# Covering a greasy helix with a basic rim: a minibinder on a DUF4258 domain

A greasy helix edged with positive charge poses two problems at once. A binder has to bury the nonpolar side chains without stranding polar groups, and it has to answer the arginines at the rim with something better than more grease. Nearby loops add exposed backbone, which calls for hydrogen-bonding partners. The target here is a DUF4258 domain-containing protein from Pseudomonadota, and the binder is an 84-residue minibinder.

Target sequence: MINNVIDKLRIYLFPPVTRRDALEIASKKMAQTDLALICHGRKPPRFHIYNEPVEPCWWIQAPWGDGRSEYALRSSRVILVGRKTGIVHYDGSANDEG

Starting binder sequence: SLTDREKRMPFFAMYEDYDRRVQRLYDRKQYYDALRLAQDFKREFEAHKYDAGVDNDQIEVVLDWLNNDIDTIRRAIREARRNQ

Structure prediction before any mutation:
Amino acid sequence: MINNVIDKLRIYLFPPVTRRDALEIASKKMAQTDLALICHGRKPPRFHIYNEPVEPCWWIQAPWGDGRSEYALRSSRVILVGRKTGIVHYDGSANDEG
Amino acid sequence: SLTDREKRMPFFAMYEDYDRRVQRLYDRKQYYDALRLAQDFKREFEAHKYDAGVDNDQIEVVLDWLNNDIDTIRRAIREARRNQ
């Protein structure tokens, strides 16, 4: 269906949850307040998760910050915050797997 | 900024009009007219994208959707030719 994107376009152009709001939500999940977060306005090309949320999301790249990431084979952490709802739909590995 | 946000309102209205018109042509199987409309709208958007109040991520999303429309219509044209 060509025309199902208008609702998504509205959310991308006029998100009820702004970039700043999404970063604030994600920062509350961080173990430390001084960790760098990168908020992407669309899915980064190298990021892959199995069941992407239906709602358009902010894709927030985050450090693992739990003291284990230095010695583990980990991809980047990504936190998906709903642009409409502010729900954290996913908090985990940005790339799978292996 | 808030200024960029206000520029997005006329762009959104233009996209709604395009989407309604291209869908109507596609549903009536007027595929060449639908293709022309989609290609014309994409060209217009590319010419004015930096004046629409949208950022680079939003530009990429819009272009992806317009390209998907064009590809969908091209597939419909190929299928219609095969069934003749």

On the target, Val5, Ile6, Leu9, Tyr12 and Leu13 form the helical patch, with Lys8, Arg10 and Arg19 supplying positive charge. Met1 to Asn4 make up a loop at one end; Phe14, Gly41 and Arg42 lie in loops elsewhere around the site.

The starting binder covers this site with its helices 1 and 3. In helix 1, Phe12 and Tyr15 sit on the greasy patch, while Glu16 pairs with the target's Arg10. In helix 3, Trp65 covers the other side of the patch, and Asp57 and Asp64 face Arg42.

Every structure and every verdict below is a model's computed estimate, not a laboratory measurement.

## Helix 3 over Val5, Leu9 and Tyr12

The first variant carries A52L and W65F. Ala52, in a loop of the binder, has no steady contact with the target. Trp65 packs against Val5, Lys8, Leu9 and Tyr12. The variant scores far above the starting design and becomes the working design. Phe65 keeps Val5, Leu9 and Tyr12 but gives up Lys8, while Leu52 still touches nothing on the target. A smaller aromatic may suit this patch better, though the two edits arrive together and neither can claim the gain.

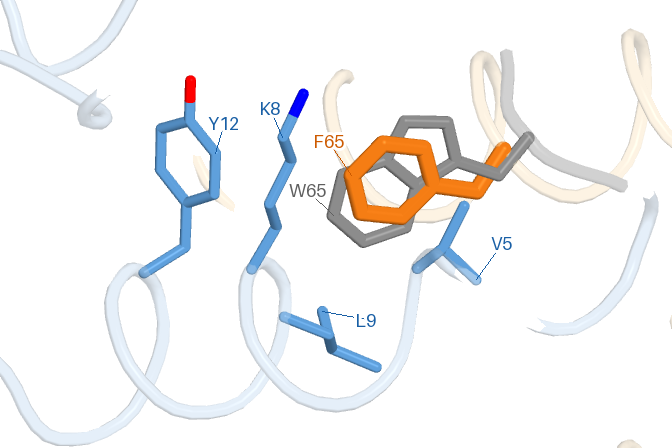
Close-up of W65F, with the old side chain in gray, the new one in orange and the target's Val5, Lys8, Leu9 and Tyr12 in blue. Dashes in these pictures mark polar contacts in a single prediction; the discussion ignores those that don't recur across predictions.

The next variant combines D55K and V61L. Asp55, in the loop before helix 3, only grazes the target's Arg19; Val61 packs on Tyr12 and Arg42. Together the edits bring a large predicted loss, and the working design stands. The model no longer places either residue with confidence. Lys55 puts a positive charge near Arg19, where repulsion is a plausible cost.

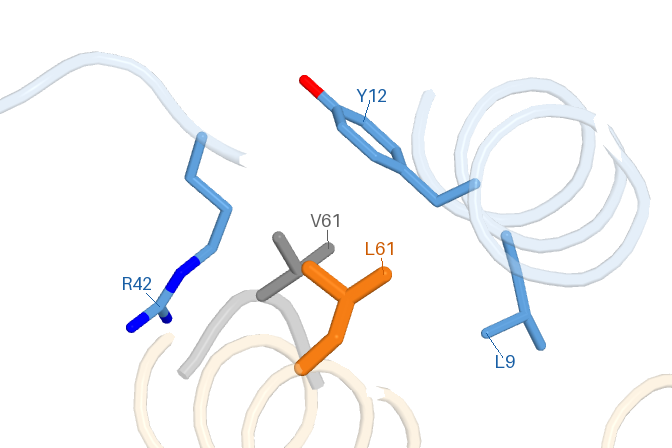
Close-up of V61L with the target's Leu9, Tyr12 and Arg42.

V61L returns in a variant with F65M. In the working design, Val61 touches Tyr12 and Arg42, and Phe65 covers Val5, Leu9 and Tyr12. This pair scores below the working design, a plain loss but not a collapse, and is not carried forward. Leu61 keeps Tyr12 and loses Arg42; Met65 keeps Val5 and Leu9 and loses Tyr12. Met is nonpolar but not aromatic, which may make it a poorer partner for Tyr12.

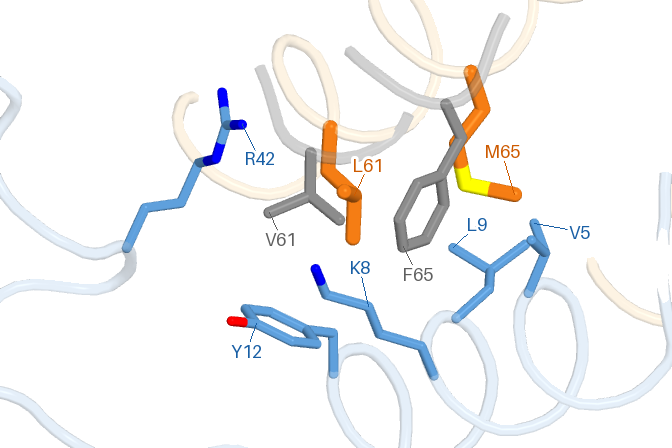
Close-up of V61L and F65M with the target's Val5, Lys8, Leu9, Tyr12 and Arg42.

Another variant brings Q58Y and T72D. The side chain of Gln58 hydrogen-bonds to the backbone of Tyr12 and packs on Leu13, whereas Thr72, further along helix 3, makes no steady contact. The pair is predicted to destabilize the complex strongly, so the working design is unchanged. Tyr58 packs on both Tyr12 and Leu13, but the hydrogen bond is gone, and Asp72 still contacts nothing. Extra aromatic surface does not seem to make up for the lost polar contact.

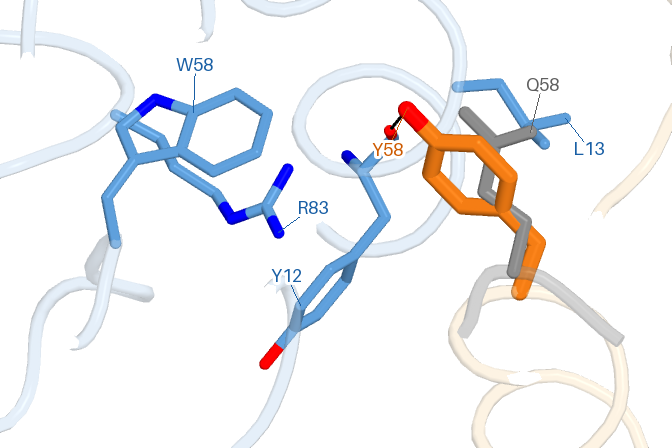
Close-up of Q58Y with the target's Tyr12, Leu13, Trp58 and Arg83.

## The acidic rim and the helix 1 core

Three acids change together in E16Y, D57H and D64Y. Glu16 packs on Ile6 and forms a salt bridge with Arg10. Asp57 hydrogen-bonds to the backbone of Gly41 and packs on Gly41 and Arg42, which Asp64 just reaches. The variant scores far below the working design and is dropped. None of the three new side chains has a confident placement. Stripping this much negative charge from a binder that faces arginines is a likely problem, but the variant cannot say which acid matters most.

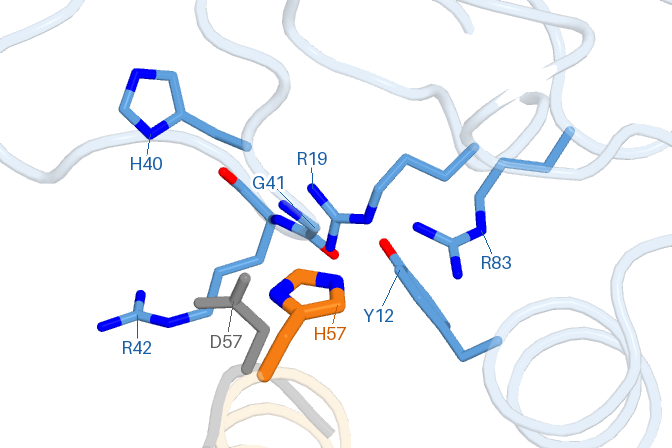
Close-up of D57H, the variant laid onto the earlier design's pose, with the target's Tyr12, Arg19, His40, Gly41, Arg42 and Arg83.

F12Y, Y15G and E16R come next, all in helix 1. Phe12 touches Ile6, Leu9, Arg10, Leu13 and Phe14, more of the target than any other binder residue; Tyr15 packs on Val5, Ile6 and Leu9; Glu16 holds Ile6 and Arg10. A large predicted loss follows, leaving the working design in place. The model cannot settle any of the new contacts. Arg16 would set a positive charge beside Arg10, one plausible fault among three simultaneous edits.

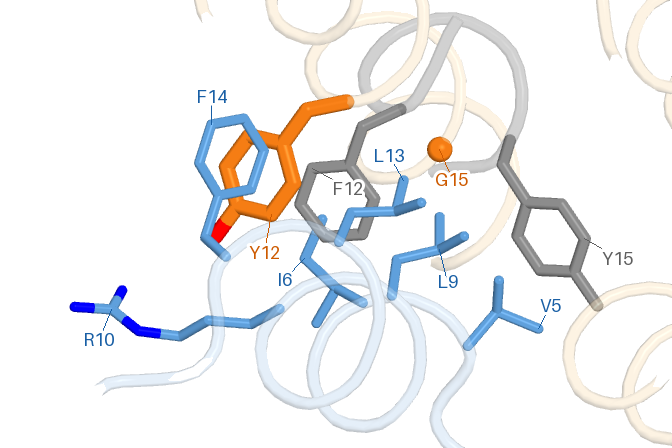
Close-up of F12Y and Y15G with the target's Val5, Ile6, Leu9, Arg10, Leu13 and Phe14.

Tyr15 and Glu16 change again in a variant with Y15S, E16N and Q58Y. At stake are the Tyr15 packing on Val5, Ile6 and Leu9, the Glu16 salt bridge to Arg10, and the Gln58 hydrogen bond to the backbone of Tyr12. This combination, too, is predicted to destabilize the complex severely, and the working design holds. No replacement gets a reliable position. Ser15 is small and polar where the target offers nonpolar side chains, which probably contributes.

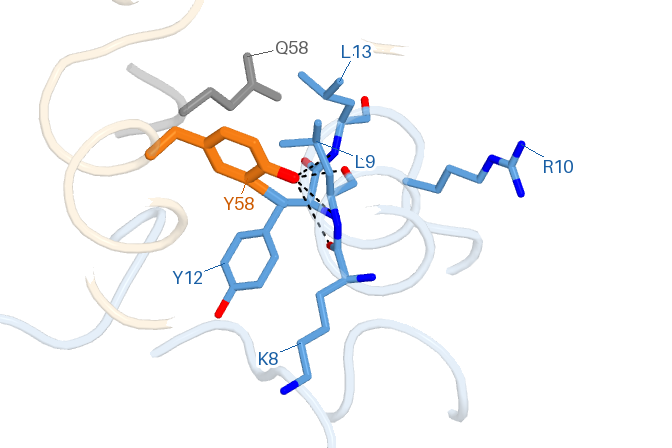
Close-up of Q58Y with the target's Lys8, Leu9, Arg10, Tyr12 and Leu13.

Back in helix 3, V62L is paired with F65D. Val62 brushes Leu9, and Phe65 packs on Val5, Leu9 and Tyr12. The result scores far below the working design and is set aside. Neither new side chain is confidently placed. Asp65 carries a charge into a largely nonpolar patch, a poor match that V62L seems unlikely to offset.

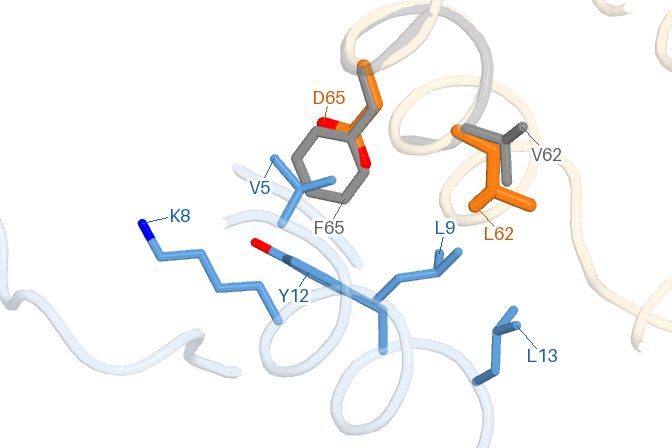
Close-up of V62L and F65D, the variant laid onto the earlier design's pose, with the target's Val5, Lys8, Leu9, Tyr12 and Leu13.

## Helix 1 from Phe14 to the N-terminal loop

R5L and Q23F sit near opposite ends of helix 1. Arg5 packs on Phe14, while Gln23 packs on Asn3 and hydrogen-bonds to its backbone. The variant takes a large predicted loss and goes no further. Both new residues lack a confident position. Phe23 has no polar side-chain group to replace the hydrogen bond at Asn3, which may explain part of the drop.

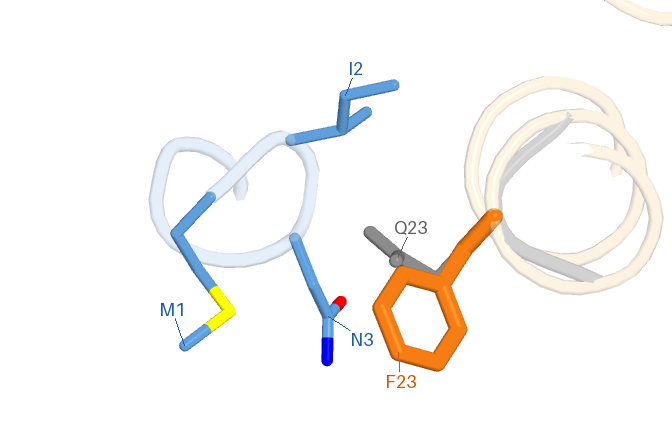
Close-up of Q23F, the variant laid onto the earlier design's pose, with the target's Met1, Ile2 and Asn3.

The next variant holds E16Q, Y26L and D64S. Glu16 packs on Ile6 and pairs with Arg10, Tyr26 packs on Ile2, and Asp64 grazes Arg42. The score is level with that of the working design, which is retained. Gln16 keeps Ile6 without the salt bridge, Leu26 moves to Met1, and Ser64 has no steady contact. Gln is neutral but close to Glu in size, so the packing on Ile6 may matter more here than the charge, unless one edit masks the cost of another.

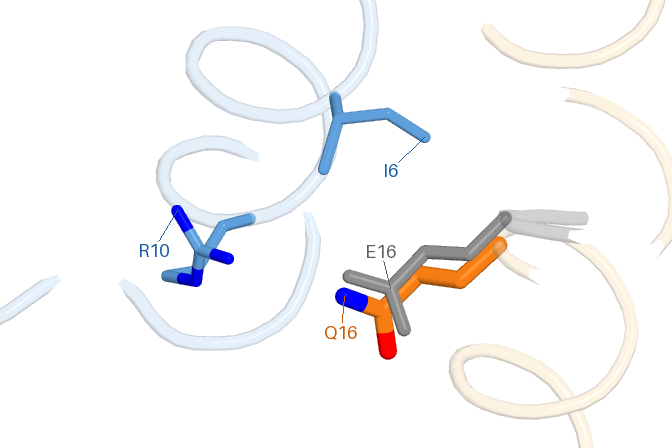
Close-up of E16Q with the target's Ile6 and Arg10.

F12N and I73V then change one residue in each helix. Phe12 fills the space among Ile6, Leu9, Arg10, Leu13 and Phe14; Ile73 packs on Ile2. The pair scores far below the working design, which stays as it is. The model gives no dependable placement for either residue. Asn12 is polar in a mostly nonpolar setting, a more likely source of trouble than the modest trim from Ile to Val, though the edits are not separated.

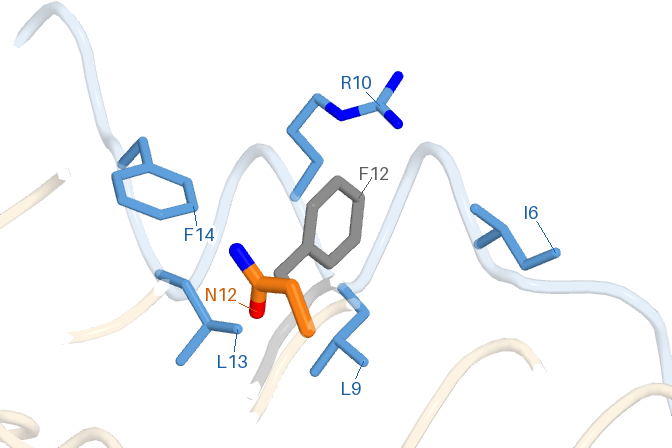
Close-up of F12N with the target's Ile6, Leu9, Arg10, Leu13 and Phe14.

## The Arg42 edge and its surroundings

R5K, D57A and D69F are combined next. Arg5 packs on Phe14, Asp57 hydrogen-bonds to the backbone of Gly41 and packs on Gly41 and Arg42, and Asp69 packs on Ile2. The variant is predicted to destabilize the complex by a wide margin, and is not kept. Lys5 loses its steady contact, and Ala57 retains only Gly41. Phe69 adds Val5 to Ile2, and the binder's Phe41 and Val62 gain nonpolar contacts, but Arg8 loses its hold on Leu13 and Met9 its packing on Phe14. Ala57 can supply neither the charge nor the side-chain hydrogen bond of Asp, and the added grease does not compensate.

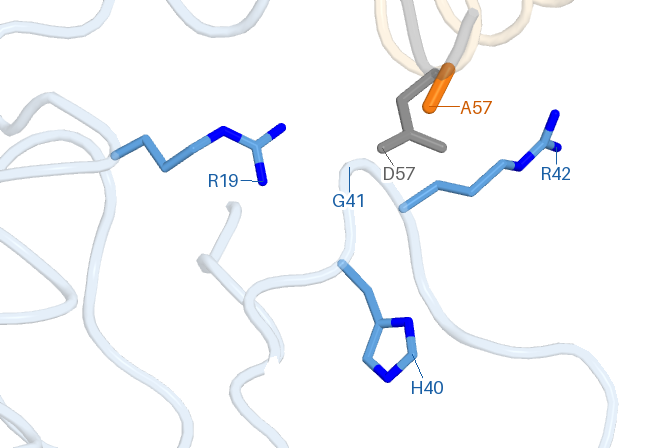
Close-up of D57A with the target's Arg19, His40, Gly41 and Arg42.

M9G and E60N follow. Met9 packs on Phe14 and Glu60 on Arg42. The predicted effect is negligible, so the working design remains. Gly9 merely skims Phe14, and Asn60 still packs on Arg42. Tyr26 gains a hydrogen bond to the backbone of Met1, while Phe65 loses Tyr12. With gains and losses mixed, the contacts do not show whether one edit offsets the other.

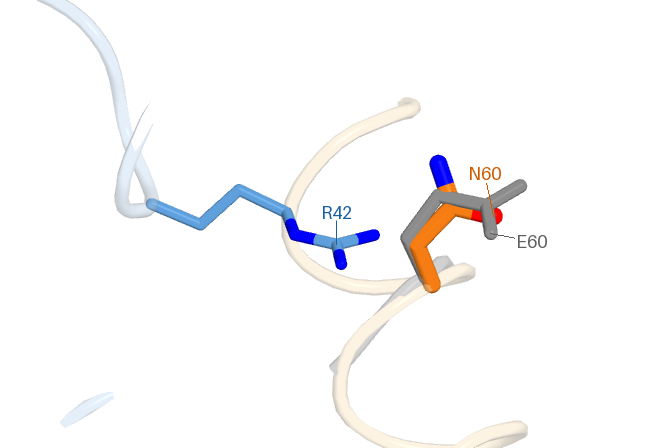
Close-up of E60N with the target's Arg42.

V22W, D57N and F65M touch three established contacts: Val22 on Ile2, Asp57 at Gly41 and Arg42, and Phe65 on Val5, Leu9 and Tyr12. The variant scores far below the working design and is discarded. All three new residues lack confident positions. Asn57 is similar in size to Asp but neutral, so lost charge near Arg42 may contribute, alongside the much larger Trp22 and the non-aromatic Met65.

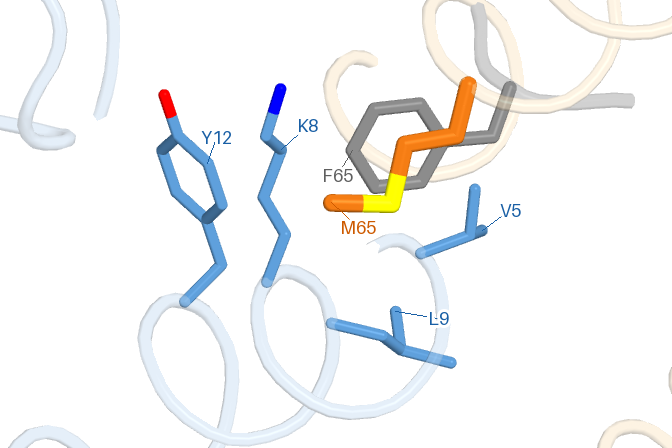
Close-up of F65M with the target's Val5, Lys8, Leu9 and Tyr12.

## Backbone contacts at Leu13, Tyr12 and the N-terminal loop

R8W, M9I and Q58I replace two hydrogen-bonding side chains and one nonpolar one. Arg8 bonds to the backbone of Leu13 and packs on Leu13 and Phe14, Met9 packs on Phe14, and Gln58 bonds to the backbone of Tyr12 and packs on Leu13. Here the predicted loss is large, and the working design is kept. Trp8 and Ile9 preserve the packing, and Ile58 shifts to Tyr12, but both hydrogen bonds vanish. New polar contacts from Gln23 to Met1 and Asp69 to Asn3 do not rescue the score, perhaps because nonpolar side chains leave the backbone near Tyr12 and Leu13 unsatisfied.

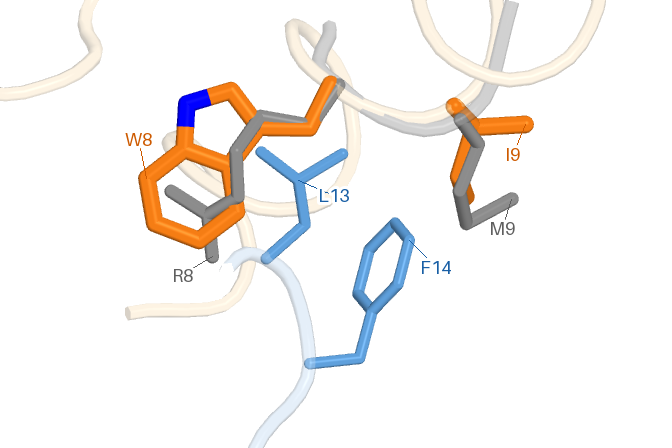
Close-up of R8W and M9I with the target's Leu13 and Phe14.

The next variant has Q23H, E60A and T72A. Gln23 packs on Asn3 and hydrogen-bonds to its backbone, Glu60 packs on Arg42, and Thr72 has no steady contact. The trio is predicted to stabilize the complex, a plain gain, and it becomes the working design. His23 packs on Ile2 and bonds to its backbone instead, Ala60 still packs on Arg42, and Ala72 now packs on Ile2. His remains able to hydrogen-bond and Ala72 is less polar than Thr, both reasonable fits to this end of the site, but the gain belongs to the set.

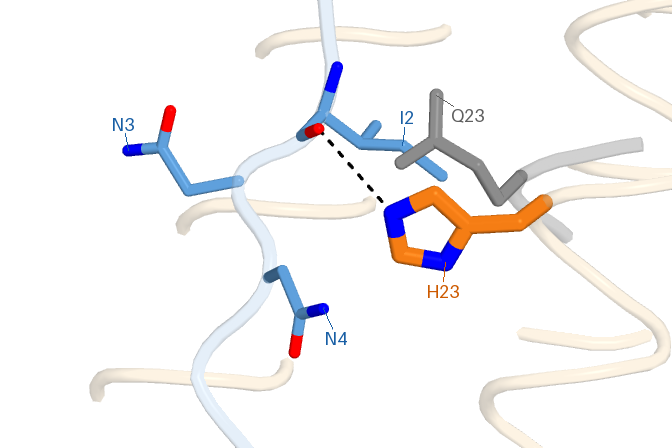
Close-up of Q23H with the target's Ile2, Asn3 and Asn4.

Against this new working design, a variant introduces F12Y, D57H and D64S. Phe12 has its five contacts, Asp57 its hydrogen bond at Gly41 and packing on Arg42, and Asp64 now a salt bridge with Arg42. The score falls far below the working design, which is unchanged. No confident placement emerges for the new residues. Tyr12 would bring a hydroxyl into mostly nonpolar surroundings, while the other two edits remove acids facing Arg42; the contacts do not divide the blame.

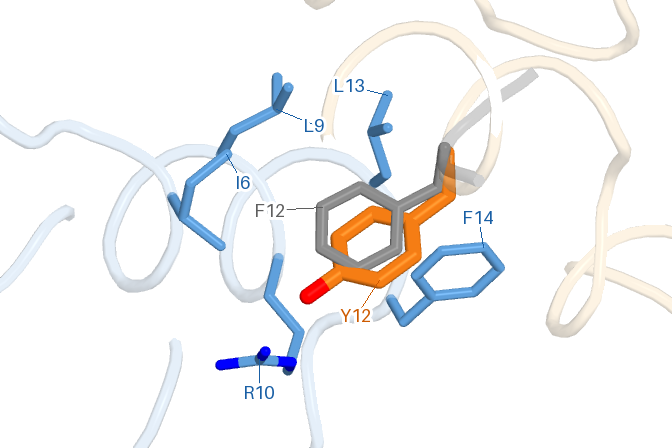
Close-up of F12Y, the variant laid onto the earlier design's pose, with the target's Ile6, Leu9, Arg10, Leu13 and Phe14.

## What this target wants from a binder

The best design overall is the working design that carries A52L, W65F, Q23H, E60A and T72A. It scores far above the starting design, and its modelled interface is confident.

Final binder sequence: SLTDREKRMPFFAMYEDYDRRVHRLYDRKQYYDALRLAQDFKREFEAHKYDLGVDNDQIAVVLDFLNNDIDAIRRAIREARRNQ

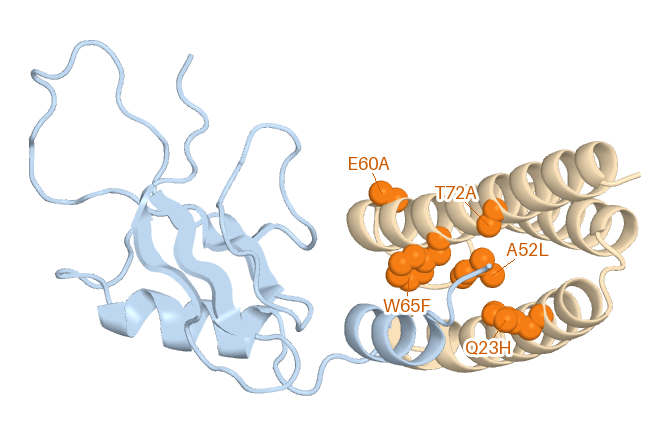
The whole final complex, with the target in pale blue, the binder in pale orange and the side chains that differ from the start as orange spheres.

The predictions favor an aromatic core on the target's helix. Position 12 favors Phe: Tyr and Asn appear only in variants with large losses. Position 15 favors Tyr over Gly or Ser, and position 65 favors Phe, with Trp, Met and Asp all in lower-scoring designs. Val61 also looks worth keeping, since Leu appears there only in losing combinations. These edits always had company, so the preferences are consistent rather than proven.

Around that core, the predictions favor polar side chains that reach the target's backbone. Asp57 stands out: His, Ala and Asn all coincide with large losses. Gln58 fares better than Tyr or Ile, and Arg8 is best left in place on the evidence of one mixed variant. Position 23 favors a side chain that can hydrogen-bond, such as Gln or His, over Phe.

Not every acid at the basic rim carries equal weight. Gln16 and Ser64 appear together in a variant that holds level, and position 60 accepts Asn or Ala without a predicted penalty in the combinations seen. Met9 also looks replaceable, though only Gly, paired with E60N, supports that.

What the predictions advise against is charge in the nonpolar patch, added positive charge beside the target's arginines, and trading backbone hydrogen bonds for extra greasy surface.